Side-chain substitutions in a minibinder against an Alistipes DUF4465 protein

A site that mixes aromatic rings with hydroxyl and carboxylate groups poses a double problem: a binder must cover the rings while replacing the water it strips from their polar neighbors. The target here, a DUF4465 domain-containing protein from Alistipes, presents such a surface to a 92-residue minibinder. All structures and binding effects below are computed, and however plausible, none has been measured.

Target sequence: MSLMGMGDYTYANAFCAKQYAVEADFDGMLFSTADQNLVFNAYYSSLYDGWGGIGLSRMPDRNAAAPSSKQQFSVWADGGANGTETYAVFYDSNSPTEMYPEYLSESGYPTIDLVEPRIVAHLYIANSTWVYNYFTGADSDSFQVKITGSLGGVEKGSITETLVAGKSKLSGWRKVDLSSLGAVDKLVFKAVCDYLADPTYFCVDEIGLLKPDAM

Starting binder: MPEEVKLSPEQIEAIEKKLRKVFPIDPGDIELILRALEYVANGGAKEMRVQFGFGKVFIKREDKRVRVLIASRDKALKLSFRIEDGELLLEE

Folding the sequences together gives this model.
Amino acid sequence: MSLMGMGDYTYANAFCAKQYAVEADFDGMLFSTADQNLVFNAYYSSLYDGWGGIGLSRMPDRNAAAPSSKQQFSVWADGGANGTETYAVFYDSNSPTEMYPEYLSESGYPTIDLVEPRIVAHLYIANSTWVYNYFTGADSDSFQVKITGSLGGVEKGSITETLVAGKSKLSGWRKVDLSSLGAVDKLVFKAVCDYLADPTYFCVDEIGLLKPDAM
Amino acid sequence: MPEEVKLSPEQIEAIEKKLRKVFPIDPGDIELILRALEYVANGGAKEMRVQFGFGKVFIKREDKRVRVLIASRDKALKLSFRIEDGELLLEE
């Protein structure tokens, strides 16, 4: 679904990115929305048969099962947000590497660049099926996504969304208000969790941009 | 002529021993780590970050060295290698 003027918002659906045949290489700009307002970083490698950064999927899965890497492209929902079919899977390959800063990479964080500064009114976020099955409901279980906006290299602020807290695990899609960040030209997504080995995947869809001519 | 950088059988055995001592890792995961290590050592990528069922593996090349961080939920292991005369050598 392309961006549409829906009241005061335009929406971007995740869609298929240009793939690189280069193994194990990060490219900070691989695909954009149909209207070219949003640019997503993506990383693909045939060496380990997987993806990093931001990828597209149509594999909803709400089956309780043993956690498995085969669930990495699945969302714990009935489909994409708001009745869409395709959603984005975000993988923070850096997190939680703050304990090992020598292994951080700027290209390891899922990133959305905006072609022109815009107010991002909202997006929808959901658990990966892998994450949902991975956390068993222990009191210390925690998985959050911190969304940081910037404009011209200056941080505007952050919104933190909790996807897992003990027995509470997000099921389906949640609308996240980002309007308090004001106008941004970049969003950086970071997984927040306790262990380096935790699967740091989450799903995003239906990114709504405030129309630039709101007269 | 470009010289392929390889792990000797002795180095492979040493790596496998170190990994099995720390992690409950299966032979398939070890094999993929070894392939990724040689790939980075040969300049196929400057870095790789791979999620496994047991944990996460980070591999990066820094000039004539390749550094590896391997972590499960409760343990971490750092390995360092130097590239010398077409061979990838585990450092102590």
């Amino acid at each position: 679904m392309s961006l549409m003027g829906m009241g005061d918002y335009t929406y971007a659906n995740a869609f298929c990115a240009k793939q690189y045949a280069v193994e194990a290489d990060f490219d900070g700009m691989l695909f954009s929305t149909a209207d070219q307002n949003l640019v997503f970083n993506a990383y693909y490698s045939s060496l380990y048969d997987g993806w990093g950064g931001i990828g597209l999927s149509r594999m909803p899965d709400r089956n309780a099962a043993a956690p498995s890497s085969k669930q990495q492209f699945s969302v714990w929902a009935d489909g994409g947000a708001n009745g869409t079919e395709t959603y984005a899977v975000f993988y923070d390959s850096n997190s939680p590497t703050e304990m090992y800063p020598e292994y951080l990479s700027e290209s390891g964080y899922p990133t959305i660049d905006l072609v022109e500064p815009r107010i991002v009114a909202h997006l929808y976020i959901a658990n990966s099926t892998w994450v949902y099955n991975y956390f068993t409901g222990a009191d210390s279980d925690s998985f959050q996504v911190k969304i940081t906006g910037s404009l011209g290299g200056v941080e505007k602020g952050s919104i933190t969304e909790t996807l897992v807290a003990g027995k509470s695990k997000l099921s389906g899609w949640r609308k996240v208000d980002l309007s308090s960040l004001g106008a941004v030209d970049k969003l950086v997504f970071k997984a927040v969790c306790d262990y380096l080995a935790d699967p740091t995947y989450f799903c995003v869809d239906e990114i709504g941009l405030l129309k630039p001519d709101a007269m | 002529m470009p010289e392929e950088v390889k792990l000797s059988p002795e180095q492979i055995e040493a790596i496998e021993k170190k990994l099995r001592k720390v992690f409950p890792i299966d032979p398939g995961d070890i094999e993929l780590i070894l392939r990724a290590l040689e790939y980075v050592a040969n300049g196929g990528a400057k870095e790789m970050r791979v999620q496994f069922g047991f944990g996460k593996v980070f591999i990066k090349r820094e000039d004539k060295r390749v550094r590896v961080l391997i972590a499960s939920r409760d343990k971490a292991l750092k390995l360092s290698f130097r590239i010398e005369d077409g061979e990838l050598l585990l450092e102590e």

Each step makes one or more substitutions in the current lead, the best design so far, and is compared with it. Substitutions always refer to the binder. The starting design cannot be placed reliably on the target.

The first step, L32E in helix 2, leaves predicted binding about unchanged. It trades a nonpolar side chain for a carboxylate, but neither version settles into a dependable binding mode, so there are no contacts to compare. The starting design remains the current lead.

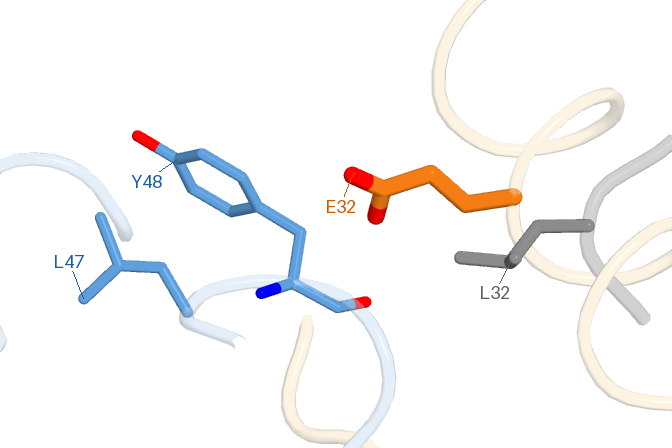
Binder substitution L32E, with the old side chain in gray, the new one in orange and target L47 and Y48 in blue. Throughout, dashed lines are the polar contacts of just the one model drawn; only those that persist from model to model count as bonds in the text.

With R49L in strand 1, computed binding goes down. Leucine lacks the charge and hydrogen-bond donors of arginine, but with both placements uncertain, the decline cannot be traced to a contact. R49 stays.

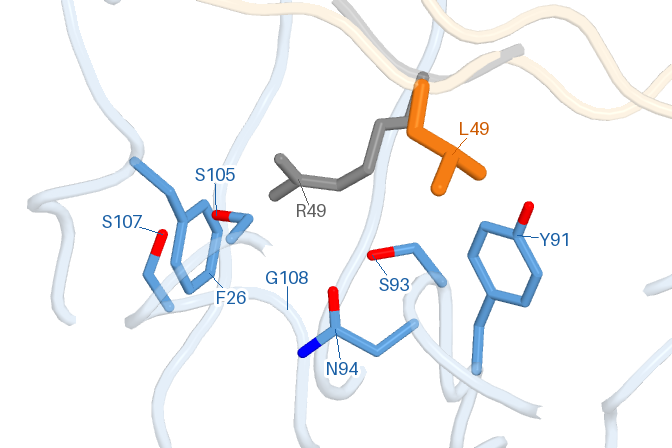
R49L, shown with target residues including Y91, S93, N94 and S105.

R35M, in helix 2, makes little difference in silico. A flexible, uncharged side chain replaces a cationic one, the binder still finds no well-defined position, and the substitution is dropped.

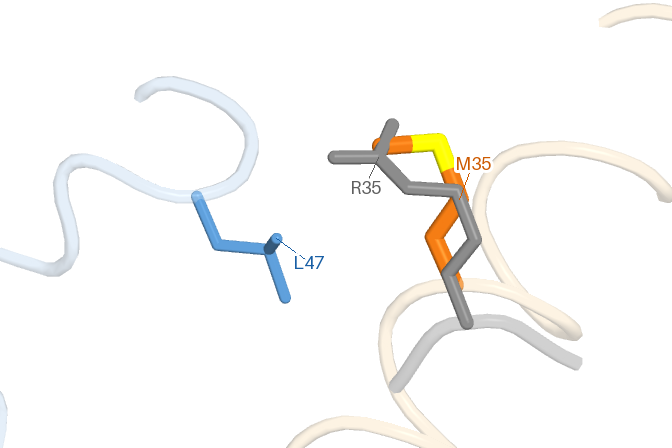
R35M, shown with target L47.

The next step combines R35I in helix 2, E47S in strand 1, L69W in strand 3 and A76V in strand 4. This variant is expected to be a weaker binder. It removes two charges and adds nonpolar bulk, but without a credible complex no individual effect can be identified. None is kept.

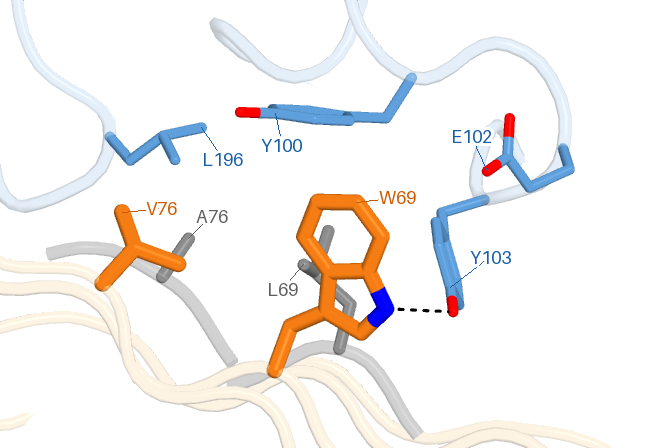
L69W and A76V, shown with target Y100, E102, Y103 and L196.

When E47D in strand 1, G53D in a loop and V68P in strand 3 are made together, computed binding goes up sharply. A defined complex now appears. Binder D53 rests against target S68 and hydrogen-bonds to both the side chain and backbone of target S69, a natural pairing of a carboxylate with hydroxyl and amide donors. Binder D47 only grazes target S105, as binder P68 does target Y103. This step cannot apportion the gain, and all three substitutions enter the current lead.

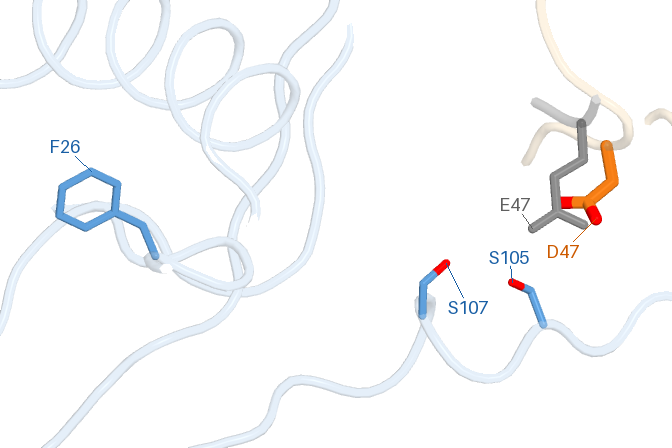
E47D, shown with target F26, S105 and S107.

The reversion P68V underperforms in silico. Either residue makes only marginal contact with target Y103, but the surroundings change: binder R67 loses its backbone hydrogen bond to target Y103, binder K78 its salt bridge with target E102, and binder K56 its packing against target S93. Proline restricts the backbone and may help position these residues in this design. It is retained.

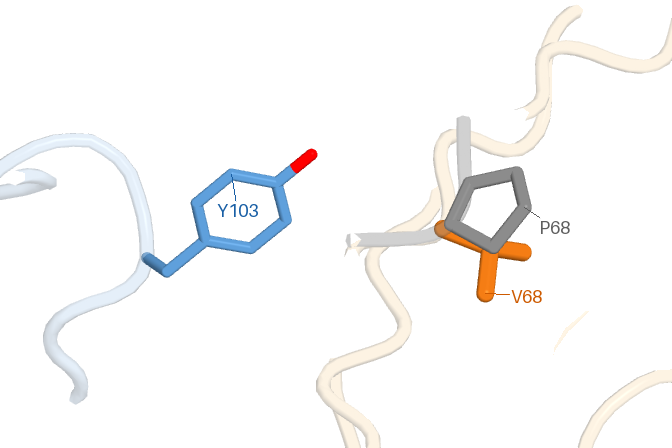
P68V, shown with target Y103.

Predicted binding is reduced by F52L in strand 1. Both side chains merely brush target W130, so direct contact does not explain the result. Elsewhere, binder R49 and K56 lose hydrogen bonds to target S93, while R49 reaches the backbone of target Y103 and binder L32 meets target Y48. The phenylalanine, which stays, may support the shape of the binding face.

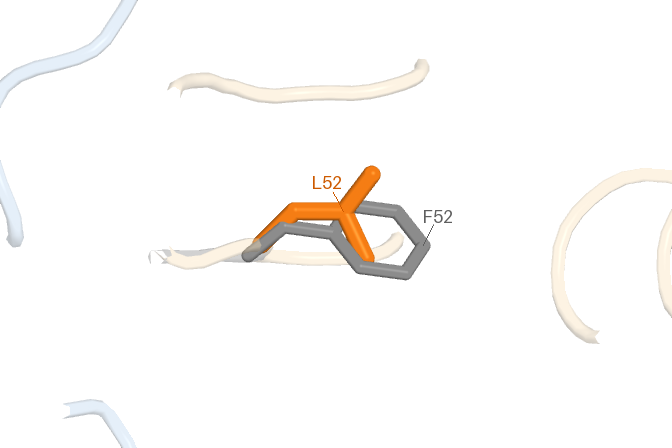
F52L, with no target residue near enough to be drawn.

A variant carrying R49K, F52M and P68Y is expected to be a much weaker binder. Binder R49 hydrogen-bonds to target S93, whereas K49 keeps only the packing there and bonds to target N94 and the backbone of target Y103. Binder M52 remains at the fringe of target W130, and binder Y68 has no persistent partner. Binder K56 also leaves target S93, and binder R67 loses its backbone bond to target Y103. The damage may be shared among the three, and all are discarded.

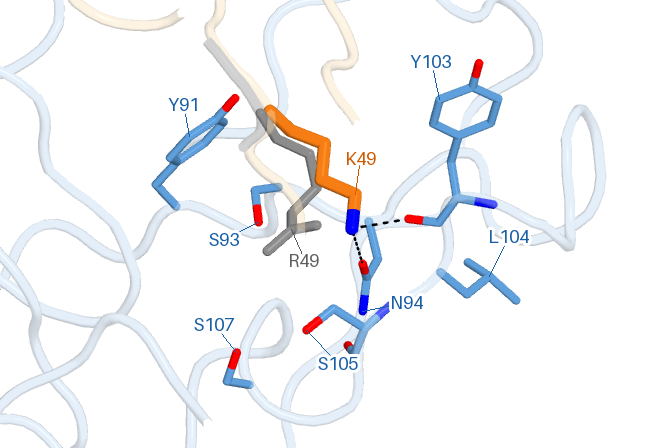
R49K within the triple substitution, shown with target residues including S93, N94 and Y103.

With R49K alone, computed binding goes down. Lysine preserves the charge and forms hydrogen bonds to target N94, S105 and the Y103 backbone, but gives up the one to target S93, from which binder K56 again separates. The broad, flat guanidinium of arginine probably fits here in a way that an ammonium group cannot reproduce, even with new partners. R49 is kept.

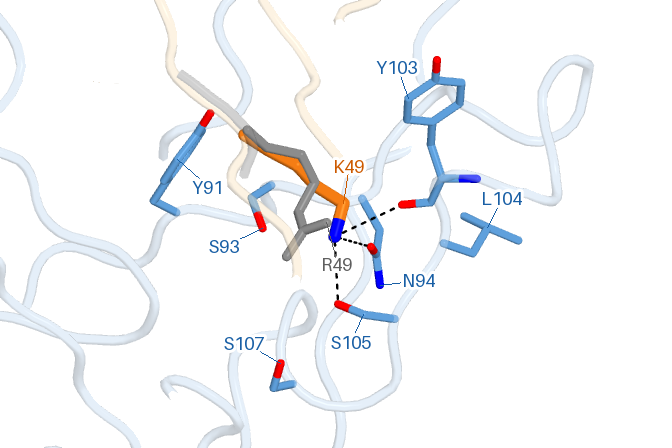
R49K alone, shown with target residues including S93, N94, Y103 and S105.

Combining R49K and F52S with A76M and K78R, both in strand 4, also underperforms in silico. Binder M76 packs against target Y100, which alanine hardly reached, and binder R78 preserves the lysine's contact with that ring and its salt bridge to target E102. However, K49 again lacks the bond to target S93, binder S52 scarcely meets target W130, and binder R73 loses a hydrogen bond to target Y134. R49K is unfavorable by itself and could mask a benefit in strand 4. The current lead stands.

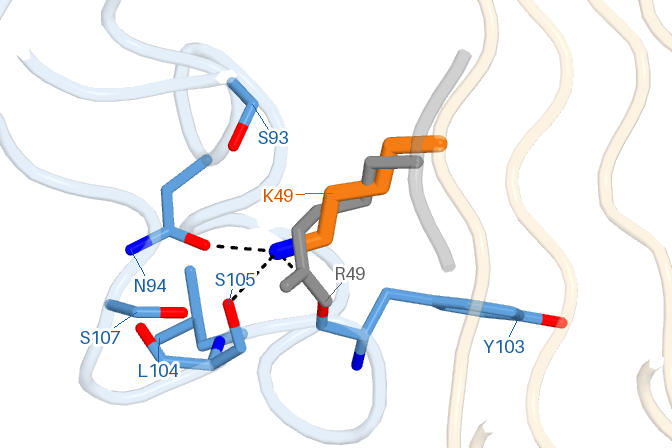
R49K within the quadruple substitution, shown with target residues including S93, N94 and S105.

The following step makes A36M and Y39H in helix 2, M48A in strand 1 and A76E in strand 4, and predicted binding is improved. Binder M36 reaches target Y48, where alanine had no lasting contact, and binder A48 still touches that ring despite its smaller size. Binder H39 keeps the tyrosine's packing on target L47 and Y48 and adds a hydrogen bond to target D25. Binder E76 both lies against target Y100 and hydrogen-bonds to it.

Nearby, binder L32 joins the packing on target Y48 and binder R35 bonds to the backbone of target L47, although binder K56 loses its bond to the target S93 backbone. A closer fit around the two tyrosines is a plausible cause of the gain, but no substitution is isolated. All four are carried forward.

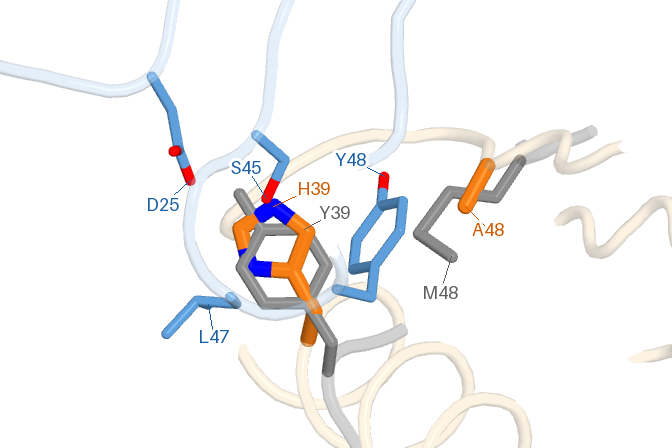
Y39H and M48A, shown with target D25, S45, L47 and Y48.

K56V, in strand 2, outperforms the current lead in silico. The lysine was hydrogen-bonded to target T200 and the backbone of target S95, while valine packs against target L196 and A197. A compact, branched side chain suits both a strand and these nonpolar neighbors, and it probably costs less to bury than a charge. Binder K46 gains a salt bridge with target E106 and binder D47 settles against target S105, while binder F58, K60 and R67 lose interactions with target E102 or Y103. V56 joins the current lead.

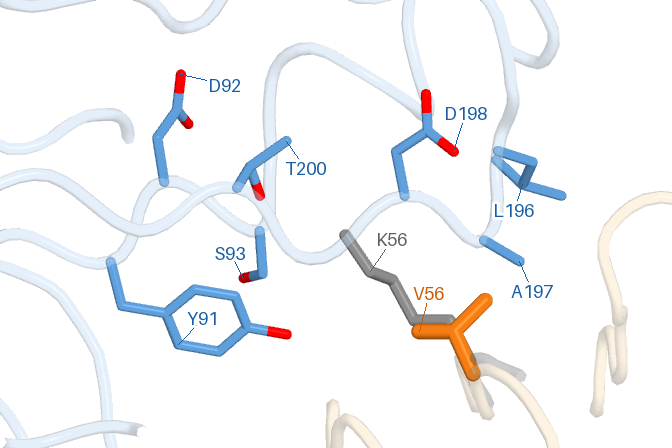
K56V, shown with target residues including S93, L196, A197 and T200.

Predicted binding is essentially unchanged when V50M in strand 1 is combined with R67K and P68V in strand 3. Binder V50 packs on target Y48, whereas methionine only skims target Y48, D49, G50 and Y91. Binder K67 contacts target E102 as well as Y103, and binder V68, like proline, hardly touches target Y103. Binder R35 gains packing on target L47, and binder K78 loses its salt bridge. Since P68V was unfavorable earlier, its cost is either offset here or dependent on context. The set is not adopted.

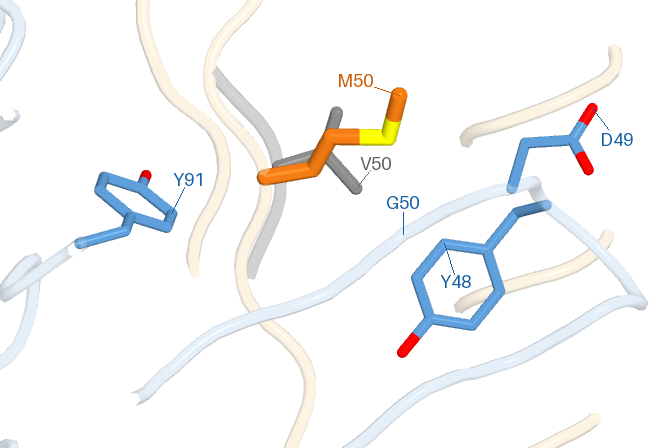
V50M, shown with target Y48, D49, G50 and Y91.

V22L in helix 1 leaves computed binding about level. Neither side chain has a consistent contact with the target, which fits the lack of effect, and V22 remains.

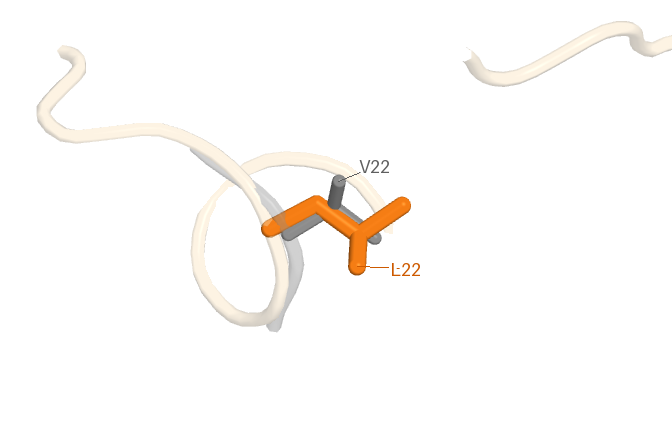
V22L, with no target residue within drawing range.

With H39F in helix 2, R49Q in strand 1, and G44L and D53E in loops, predicted binding is greatly reduced. The complex can no longer be modelled with confidence. In the current lead, binder H39 packs on target F26, L47 and Y48, binder G44 lies at the edge of target F26, and binder R49 and D53 hydrogen-bond to target S93 and S69, respectively. Losing the guanidinium, lengthening the carboxylate's reach or crowding the glycine's position could each contribute. None of the four is retained.

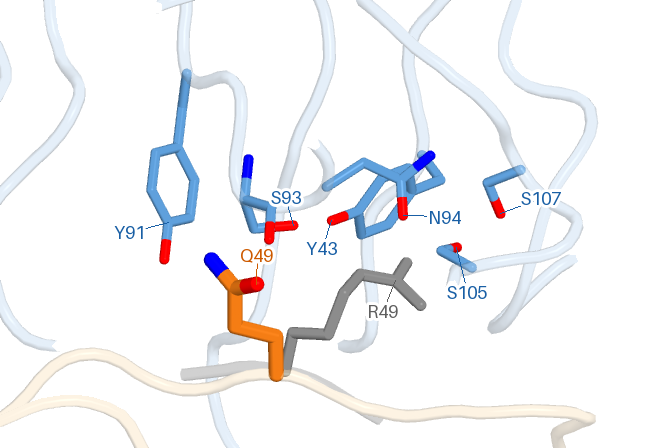
R49Q, with the variant laid onto the current lead's pose, shown with target residues including Y91, S93 and S105.

Making K46R in a loop, R49I and Q51P in strand 1, and R67N in strand 3 sends computed binding down steeply. Binder R46 fails to keep the salt bridge with target E106, and binder D47 loses its bond to that residue's backbone. Binder I49 touches target S93 but cannot hydrogen-bond through its side chain. Binder P51 still packs on target W130 and Y201, yet lacks glutamine's contact with target P199 and its bond to the target A197 backbone. Binder N67 exchanges packing on target Y103 for a backbone hydrogen bond. The polar losses along strand 1 probably matter, and proline may also distort the strand, but these effects cannot be separated. The variant is set aside.

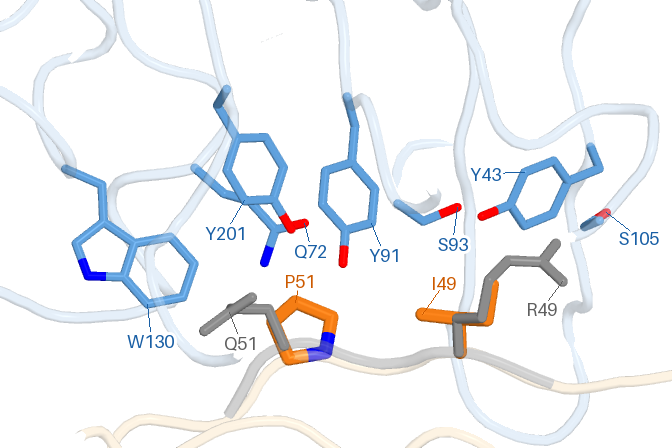
R49I and Q51P, shown with target residues including S93, S105, W130 and Y201.

The best design overall is the one obtained with K56V, which also carries A36M, Y39H, E47D, M48A, G53D, V68P and A76E. It is expected to be a much stronger binder than the starting design, and its interface is modelled with confidence.

Final binder: MPEEVKLSPEQIEAIEKKLRKVFPIDPGDIELILRMLEHVANGGAKDARVQFDFGVVFIKREDKRVRPLIASRDKELKLSFRIEDGELLLEE

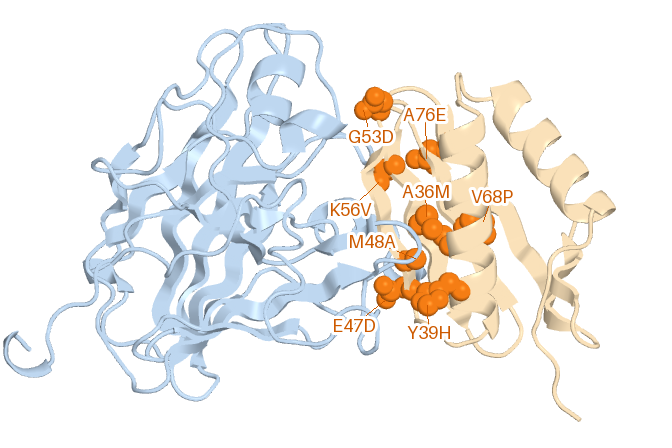
The final complex, with the target in pale blue, the binder in pale orange and side chains that differ from the start as orange spheres.

For this target, the predictions favor covering the aromatic and aliphatic patches while placing polar groups precisely between them. Binder L32, M36, H39, A48 and V50 surround target Y48. Binder V56, F58, L69 and A71 provide nonpolar cover for target L196, with L69 also meeting target Y100 and Y103. Among the polar contacts, binder R49 bonds to target S93, D53 to target S69, D47 to target S105, Q51 to the target A197 backbone and E76 to target Y100. Binder K46, R73 and K78 supply positive charges opposite target E106, D198 and E102, respectively.

Single substitutions give the firmest support to arginine at binder position 49, valine over lysine at 56, phenylalanine over leucine at 52 and, in at least one background, proline at 68. The other preferences rest on grouped substitutions or modelled contacts alone. The predictions argue against replacing R49, even with lysine, against stripping hydrogen-bonding groups from strand 1, and against assuming that a residue with little target contact is free to change.